# Minibinder design review: calcium and integrin-binding protein 1

The target is calcium and integrin-binding protein 1 from Obtectomera.

Target sequence: MGSSQSYPGLTQDVLEDYASLTYLNKGEILYLMKKFYSIGPEKIQHDFHHRFSREDILSKFHVLENNPFQDRIFSVFSSKNDDCFSFEDLVDLCSAMSAECPAVVKAAWAFRIFDLDGDNQITANDINGIVDRLTLNTKGDNVENCLDQESKRQIAKVILDEIKENARFVRRFGPPEKNCVPWWY

Starting binder sequence: MKEILIELLRKFFRLNRAAFEGDREGYERIREELLRDYREARREGNELVVNFIQAILDIFGDLRDKLL

In silico complex, binder last:
């Protein structure tokens, strides 16, 4: 039978479902599982739905370590809001960040990443948080020397004034609401 | 520093708007501007600007290739 290359729980039917429901092909999904499985093979053998911590995920997906919005990526794509990823959460992330994912869908995910309060609006607090992540990630210990509070306030004002001219953008194109179905569907 | 961040944030939100509105030409124009800014920032050694533009471009198309 042709399933000897399969991982436990990732049957041909499941693999076909992921490929049809995401912007990833079967080879990409299998490659992701190879890396994900290597984090803790016994954990996945015991429970296909096992959720690895952020630290465990970063051990095999180093590209996320240097992203200044790492915490937001985990917050948005962690389906149980526990800062952990199941395999399905990882597939969702990779699908959303795929070149095959339509730009409008990517823009919806980008909105969720920057909507720090989860209130479907970009506010001055959100812009301050974006700026802080960028300045904190520069040297780690140099954040306070980069910008003062008045500069951050001025940045937020300029950006919000432009966003207000596009108020329909904020209200109309906020992140899609999900009912346990991937939003790309 | 302040002006640079304002300009980059402005480009990010305009890129998002172009994507939501289906303005393909505007979307690609802004991406090209960001790529130009990225190359200039790398040449100047401006890590803050490099990191910010890279984060934007990761969201809009590059991160999957890095994950795979």
């Amino acid at each position: 039978m042709g399933s000897s290359q399969s991982y436990p729980g990732l049957t041909q039917d499941v693999l076909e479902d992921y490929a049809s429901l995401t912007y990833l092909n079967k080879g990409e999904i299998l490659y992701l599982m190879k890396k994900f499985y290597s984090i803790g093979p016994e954990k996945i053998q015991h429970d296909f739905h096992h959720r690895f911590s952020r630290e465990d995920i970063l051990s095999k997906f180093h590209v996320l370590e240097n992203n200044p919005f790492q915490d937001r990526i985990f917050s948005v794509f962690s389906s149980k809001n526990d800062d952990c990823f199941s395999f399905e959460d990882l597939v969702d992330l990779c699908s959303a960040m795929s070149a095959e994912c339509p730009a409008v869908v990517k823009a919806a995910w980008a909105f969720r990443i920057f909507d720090l309060d989860g209130d479907n609006q970009i506010t001055a607090n959100d812009i301050n948080g974006i700026v802080d992540r960028l300045t904190l990630n520069t040297k780690g210990d140099n954040v306070e020397n980069c910008l003062d509070q008045e500069s951050k306030r001025q940045i937020a004002k300029v950006i919000l004034d432009e966003i207000k001219e596009n108020a329909r953008f904020v209200r109309r194109f906020g992140p899609p609401e999900k009912n346990c179905v991937p939003w790309w569907y | 520093m302040k002006e640079i961040l304002i300009e980059l944030l402005r480009k990010f939100f305009r890129l998002n708007r172009a994507a939501f509105e289906g303005d393909r030409e505007g979307y690609e124009r802004i991406r090209e501007e960001l790529l130009r800014d990225y190359r200039e920032a790398r040449r100047e050694g401006n890590e803050l600007v490099v990191n910010f533009i890279q984060a934007i471009l990761d969201i809009f198309g590059d991160l999957r290739d890095k994950l795979l």

All structures here are predicted, and every binding outcome is computed from them rather than measured.

## 1. Binder position 2

The first design mutates lysine 2 to leucine. In the starting binder, our initial reference, this lysine lies against the target's Ser151 and Ile155 and hydrogen-bonds to Gln154.

The mutation tends to leave predicted binding alone. Leucine keeps the Ser151 and Ile155 contacts without the hydrogen bond, suggesting that the bond contributes little. The reference stands.

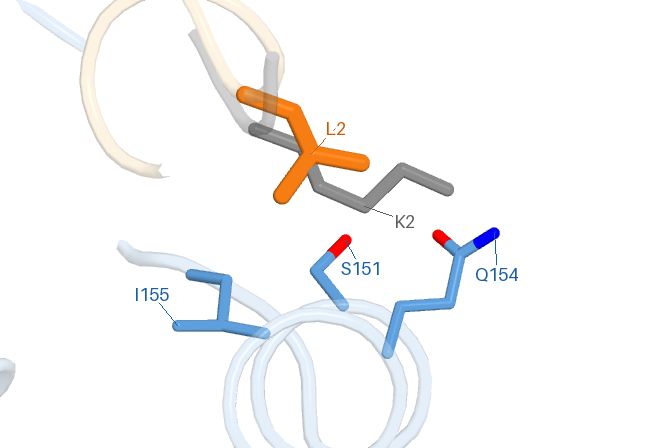
Lysine 2 to leucine beside Ser151, Gln154 and Ile155, with the old side chain gray, the new one orange and target residues blue. Each close-up shows one of several predicted models, with close polar atoms joined by dashes; a bond that most other predictions lack is treated as absent in the text.

## 2. Binder position 20

Phenylalanine 20, which touches the target's Val104, Ala107, Ala108, Phe169 and Phe173, changes to isoleucine.

What this produces is essentially unaltered predicted binding, so the reference stays. Isoleucine gives up those partners and meets the target's Trp184 instead. The aromatic ring appears dispensable.

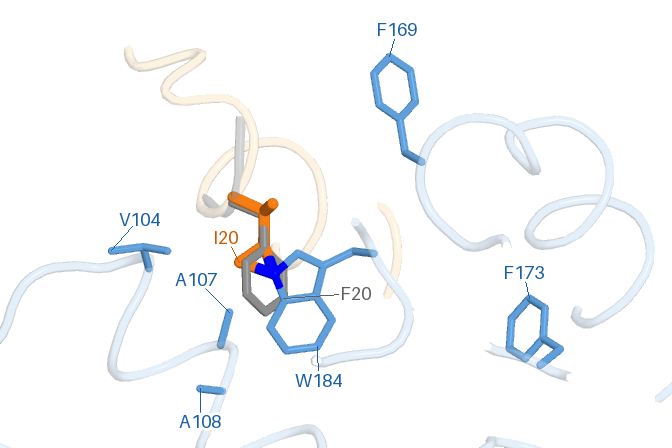
Phenylalanine 20 to isoleucine, with target Val104, Ala107, Phe169, Phe173 and Trp184.

## 3. Binder positions 19, 61 and 68

The mutations are alanine 19 to tryptophan, glycine 61 to glutamate and leucine 68 to tyrosine. Ala19 rests on the target's Ala103, and Gly61 grazes Met97, Ala99 and Lys106. Leu68 contacts Glu28, Tyr31, Leu32 and Cys94.

Together they leave the binder's modelled hold far looser than the reference's, and are dropped. The binder cannot be placed reliably, so contacts offer no explanation. Crowding is plausible, since every replacement is larger.

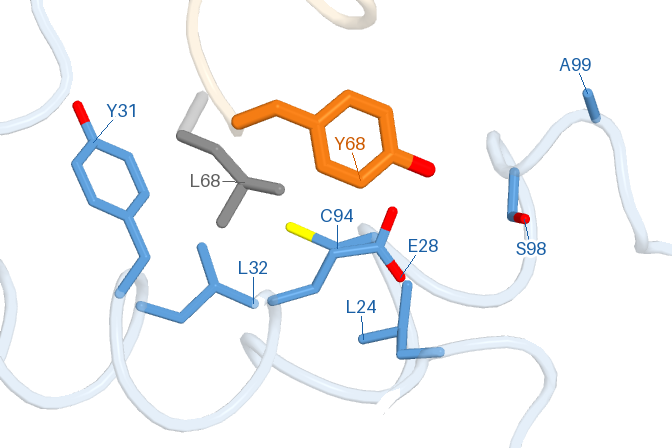
Leucine 68 to tyrosine, with target Glu28, Tyr31, Leu32 and Cys94.

## 4. Binder positions 20 and 64

This design takes phenylalanine 20 to alanine and arginine 64 to leucine. Phe20 sits in the hydrophobic patch around the target's Val104. Arg64 touches Leu24, Cys94, Met97 and Ser98 and forms a salt bridge with Glu28.

The takeaway is that predicted binding improves, and this becomes the reference. Ala20 only brushes the target's Val104 and Ala107. Leu64 loses the salt bridge but retains Leu24, Cys94, Ser98 and a backbone hydrogen bond with Met97. Leucine may suit this largely nonpolar pocket better, though either mutation could account for the gain.

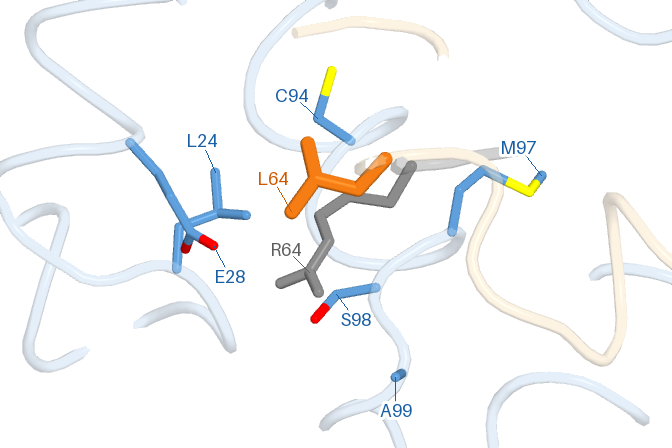
Arginine 64 to leucine, with target Leu24, Glu28, Cys94, Met97 and Ser98.

## 5. Binder position 68

Consider leucine 68 to glutamine. This terminal leucine lies against the target's Glu28, Tyr31 and Leu32, and its backbone hydrogen-bonds to Tyr31.

The mutation improves predicted binding and joins the reference. Gln68 touches only Tyr31, while the binder's Leu64 picks up Glu28 and Leu32 and loses its Ser98 contact and Met97 bond. A polar final residue may let the tail rearrange, leaving the pocket to Leu64.

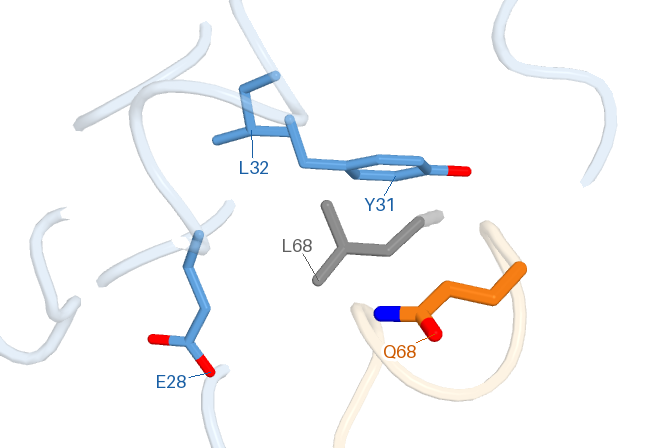
Leucine 68 to glutamine, with target Glu28, Tyr31 and Leu32.

## 6. Binder positions 13 and 67

Here we have phenylalanine 13 to arginine and leucine 67 to tyrosine. Phe13 nestles among the target's Ile122, Ile159 and Ile163. Leu67 touches Phe61 and Val63, with a backbone hydrogen bond to Tyr31.

The pair produces weaker predicted binding and is set aside. The binder shifts, and Arg13 leaves the isoleucines for the target's Glu162, Trp183 and Trp184, while Tyr67 keeps only Val63. A charge probably fits the isoleucine cluster poorly, although the tyrosine may share responsibility.

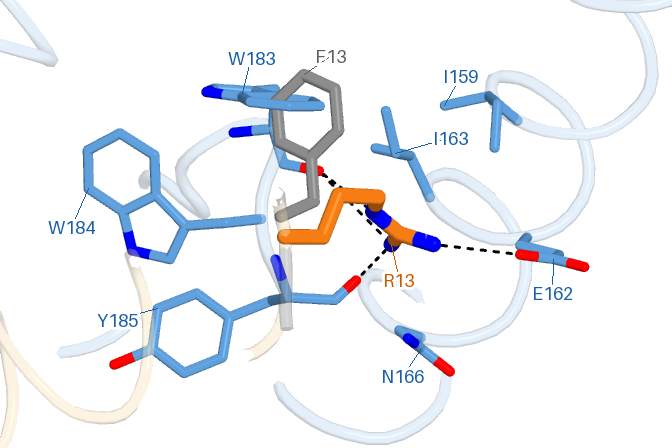
Phenylalanine 13 to arginine, with target Ile159, Glu162, Ile163, Trp183 and Trp184.

## 7. Binder positions 48, 49 and 67

The mutations are leucine 48 to lysine, valine 49 to leucine and leucine 67 to isoleucine. Leu48 contacts the target's Leu134 and Thr135, Val49 has no consistent partner, and Leu67 sits by Tyr31, Phe61 and Val63.

These leave the predicted hold tighter, giving a new reference. Lys48 hydrogen-bonds to the backbone of the target's Leu136, Leu49 skims Leu134, and Ile67 meets Lys35 and Phe61. The binder's Leu5 also gains Leu134. Lysine's reach toward the exposed loop backbone may help, but its effect is not isolated.

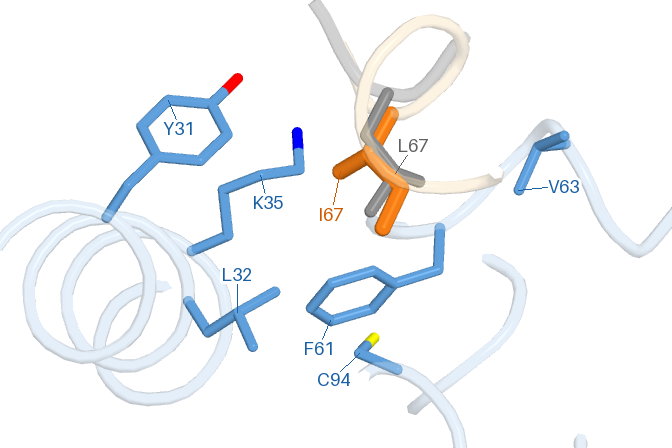
Leucine 67 to isoleucine, with target Tyr31, Lys35, Phe61 and Val63.

## 8. Binder positions 1 and 52

This design changes methionine 1 to glutamine and phenylalanine 52 to isoleucine. Met1 touches the target's Cys146 and Leu147, while Phe52 spans Pro68, Phe69, Ile130 and Leu134.

Here the verdict is that predicted binding deteriorates sharply, and the reference is unchanged. Gln1 finds no lasting partner, and Ile52 reaches only Leu134. Isoleucine is probably too short to bridge the pocket, and losing the methionine may add to the cost.

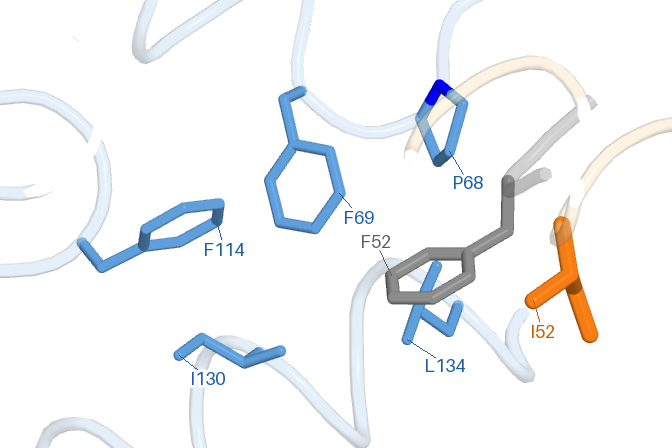
Phenylalanine 52 to isoleucine, with target Pro68, Phe69, Ile130 and Leu134.

## 9. Binder positions 9 and 13

Consider leucine 9 to alanine with phenylalanine 13 to threonine. Both original residues touch the target's Ile159, and Phe13 also reaches Ile122, Ile127 and Ile163.

The combination greatly worsens predicted binding and is discarded. The binder moves, with Ala9 still on Ile159 and Thr13 touching only Glu162. Like arginine earlier, threonine abandons the isoleucines, suggesting a need for hydrophobic bulk, though neither was tested alone.

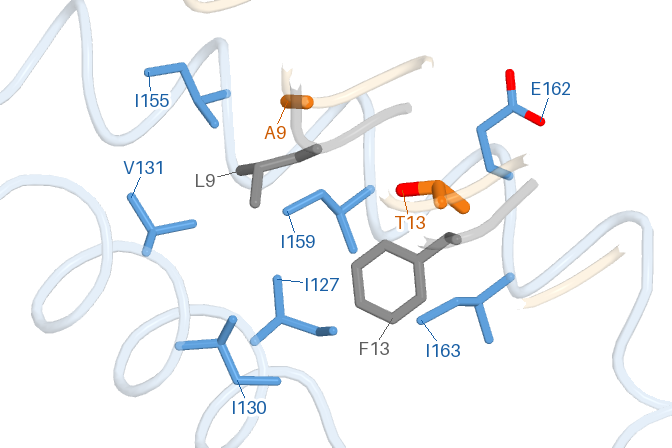
Phenylalanine 13 to threonine and leucine 9 to alanine, with target Ile127, Ile159, Glu162 and Ile163.

## 10. Binder positions 5, 9 and 62

The mutations are leucine 5 to histidine, leucine 9 to isoleucine and aspartate 62 to phenylalanine. Leu5 contacts the target's Leu134 and Ile155, Leu9 contacts Ile159, and Asp62 contacts Ala99.

What they produce is much weaker predicted binding, so none is kept. In a shifted pose, His5 trades its partners for Leu147, Ile9 touches Val131, Ile155 and Ile159, and Phe62 makes no stable contact. The more polar histidine may suit the hydrophobic groove poorly, and isoleucine's added contacts do not rescue the design.

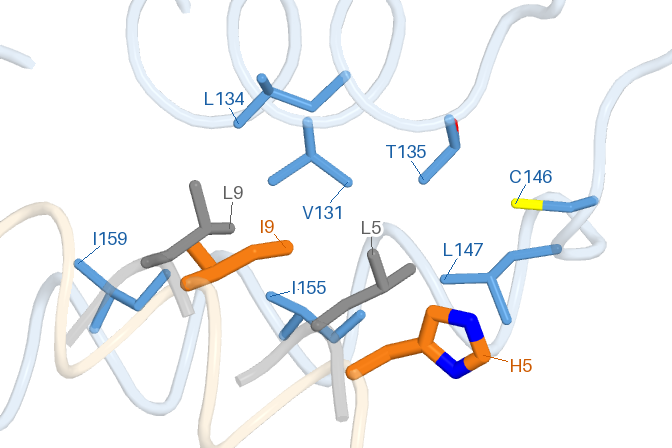
Leucine 9 to isoleucine and leucine 5 to histidine, with target Val131, Leu134, Leu147, Ile155 and Ile159.

## 11. Binder positions 1, 51 and 55

This design combines methionine 1 to proline, asparagine 51 to leucine and alanine 55 to lysine. Met1 lies on the target's Cys146 and Leu147, Asn51 meets Asn66, and Ala55 lightly touches Asn67, Pro68 and Phe69.

The modelled hold is left far looser, and the reference stands. Pro1 disengages, Leu51 only grazes the target's Lys139, and Lys55 hydrogen-bonds to the backbone of Leu134 and Leu136. The binder shifts and its Leu5 loses Leu134 and Ile155, perhaps because lysine needs more room than alanine's site provides.

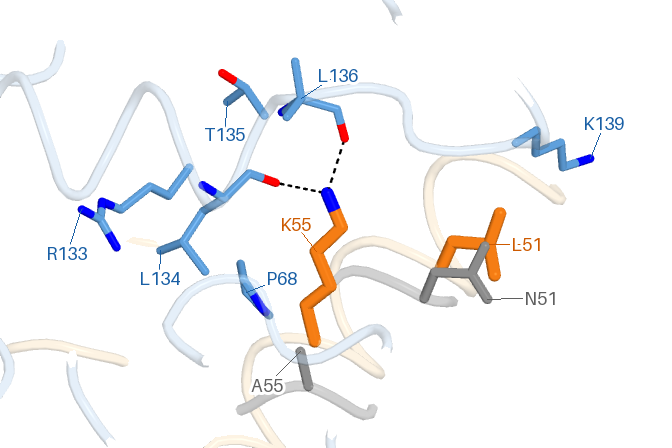
Alanine 55 to lysine and asparagine 51 to leucine, with the old binder overlaid on the new pose near target Pro68, Leu134, Leu136 and Lys139.

## 12. Binder positions 16 and 19

The changes are asparagine 16 to tryptophan and alanine 19 to valine. Asn16 touches the target's Ala107 and hydrogen-bonds to its backbone, while Ala19 rests on Ala103.

The takeaway: predicted binding deteriorates, and neither mutation is retained. Trp16 keeps the bond and adds the target's Ala110, Phe111, Phe114 and Ile122, and Val19 adds Ala107. However, the binder's Met1, Tyr27 and Ile59 lose interactions, so the extra bulk may disturb the fit elsewhere.

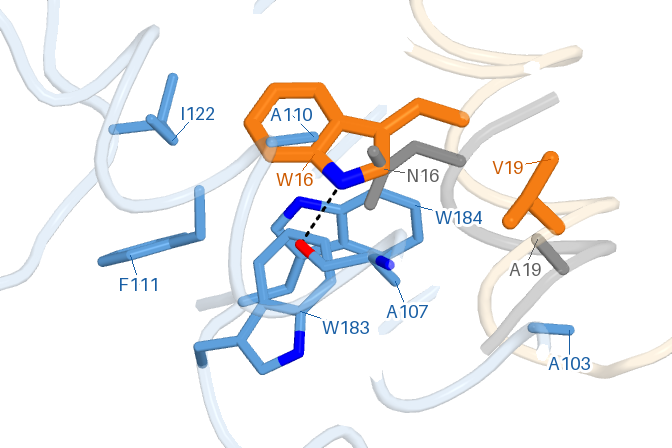
Asparagine 16 to tryptophan and alanine 19 to valine, with target Ala103, Ala107, Ala110, Phe111 and Ile122.

## 13. Binder positions 16 and 58

Consider asparagine 16 to tyrosine with aspartate 58 to proline. Asn16 bonds to the target's Ala107, and Asp58 sits at the fringe of Val63, Met97 and Lys106.

This pair markedly worsens predicted binding and is dropped. Tyr16 touches Ala107 and Phe169 but loses the hydrogen bond, and Pro58 just brushes Met97. Proline may distort the binder's third helix, and an aromatic residue at 16 may again be too large.

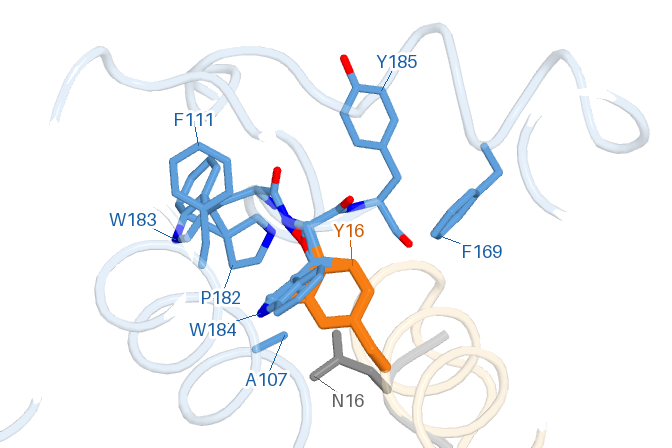
Asparagine 16 to tyrosine, with target Ala107, Phe111 and Phe169.

## 14. Binder position 66

Lysine 66, which lies against the target's Val63, changes to arginine.

What this produces is tighter predicted binding, and it enters the reference. Arg66 keeps the contact and adds a hydrogen bond to the Val63 backbone, while the binder's Lys48 gains one to the target's Asn137. Arginine's guanidinium group probably reaches the backbone carbonyl more readily than lysine's amine.

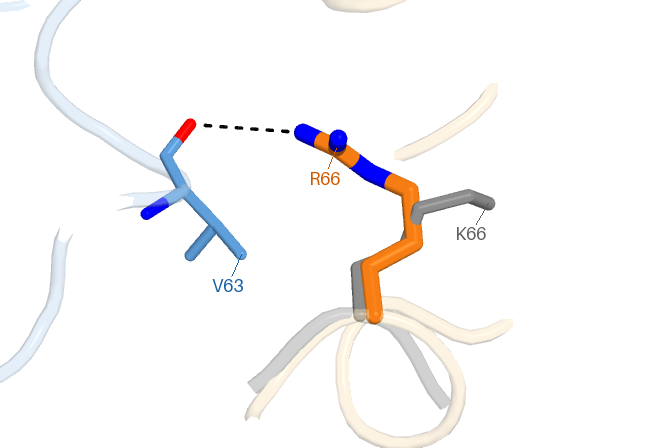
Lysine 66 to arginine beside target Val63.

## 15. Binder positions 8, 58 and 68

The mutations are leucine 8 to proline, aspartate 58 to alanine and glutamine 68 to glutamate. Leu8 has no regular target partner, Asp58 grazes the target's Met97 and Lys106, and Gln68 makes backbone hydrogen bonds to Tyr31 and Lys35.

They leave the predicted hold far looser, so the reference stays. Pro8 and Glu68 make no consistent contact, Ala58 skims the target's Asn67 and Met97, and the binder's Asn16 and Lys48 lose their hydrogen bonds. Proline may disrupt the first helix, and glutamate may be repelled by the target's Glu28.

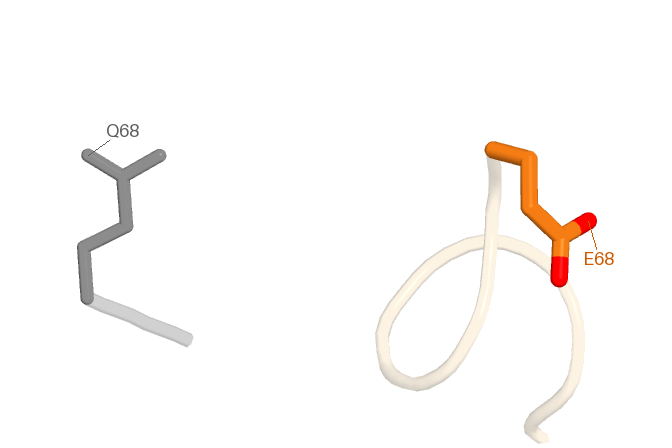
Glutamine 68 to glutamate, with the old binder overlaid on the new pose and no target residue near enough to draw.

## The resulting binder

Design 14 is the best overall, with a confidently modelled interface and far better predicted binding than the start. It carries Ala20, Lys48, Leu49, Leu64, Arg66, Ile67 and Gln68.

Final binder sequence: MKEILIELLRKFFRLNRAAAEGDREGYERIREELLRDYREARREGNEKLVNFIQAILDIFGDLLDRIQ

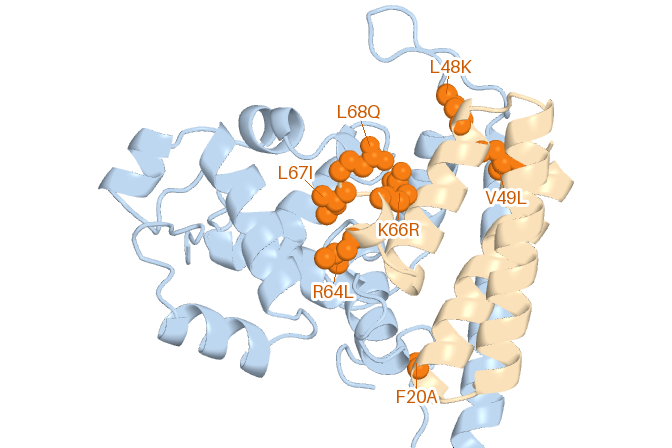
The final complex, with the target pale blue, the binder pale orange and side chains that differ from the start as orange spheres.

## What this target wants

The predictions favor a hydrophobic face on the binder's first helix: Leu5, Ile6, Leu9 and Phe13 against the target's Ile155, Val158, Ile159 and Ile163, with Met1 on Leu147. On the third helix, they favor aromatic Phe52 bridging the target's Phe69 and Leu134. Binder Phe12, Ile59 and Phe60 cover the target's Ala110 and Phe114, and binder Arg10 and Arg14 pair with Glu162, but none of these was varied.

At the binder's tail, the best-supported choices are arginine at 66 and neutral, polar glutamine at 68, each tested alone. Leucine at 64, isoleucine at 67 and lysine at 48 are favored only within combinations. Position 20 needs no ring, and position 2 accepts lysine or leucine.

The models argue against polar or smaller residues in the hydrophobic core, added bulk at binder positions 16, 19 and 55, and proline within helices. These cautions come from combined mutations, so each remains an inference.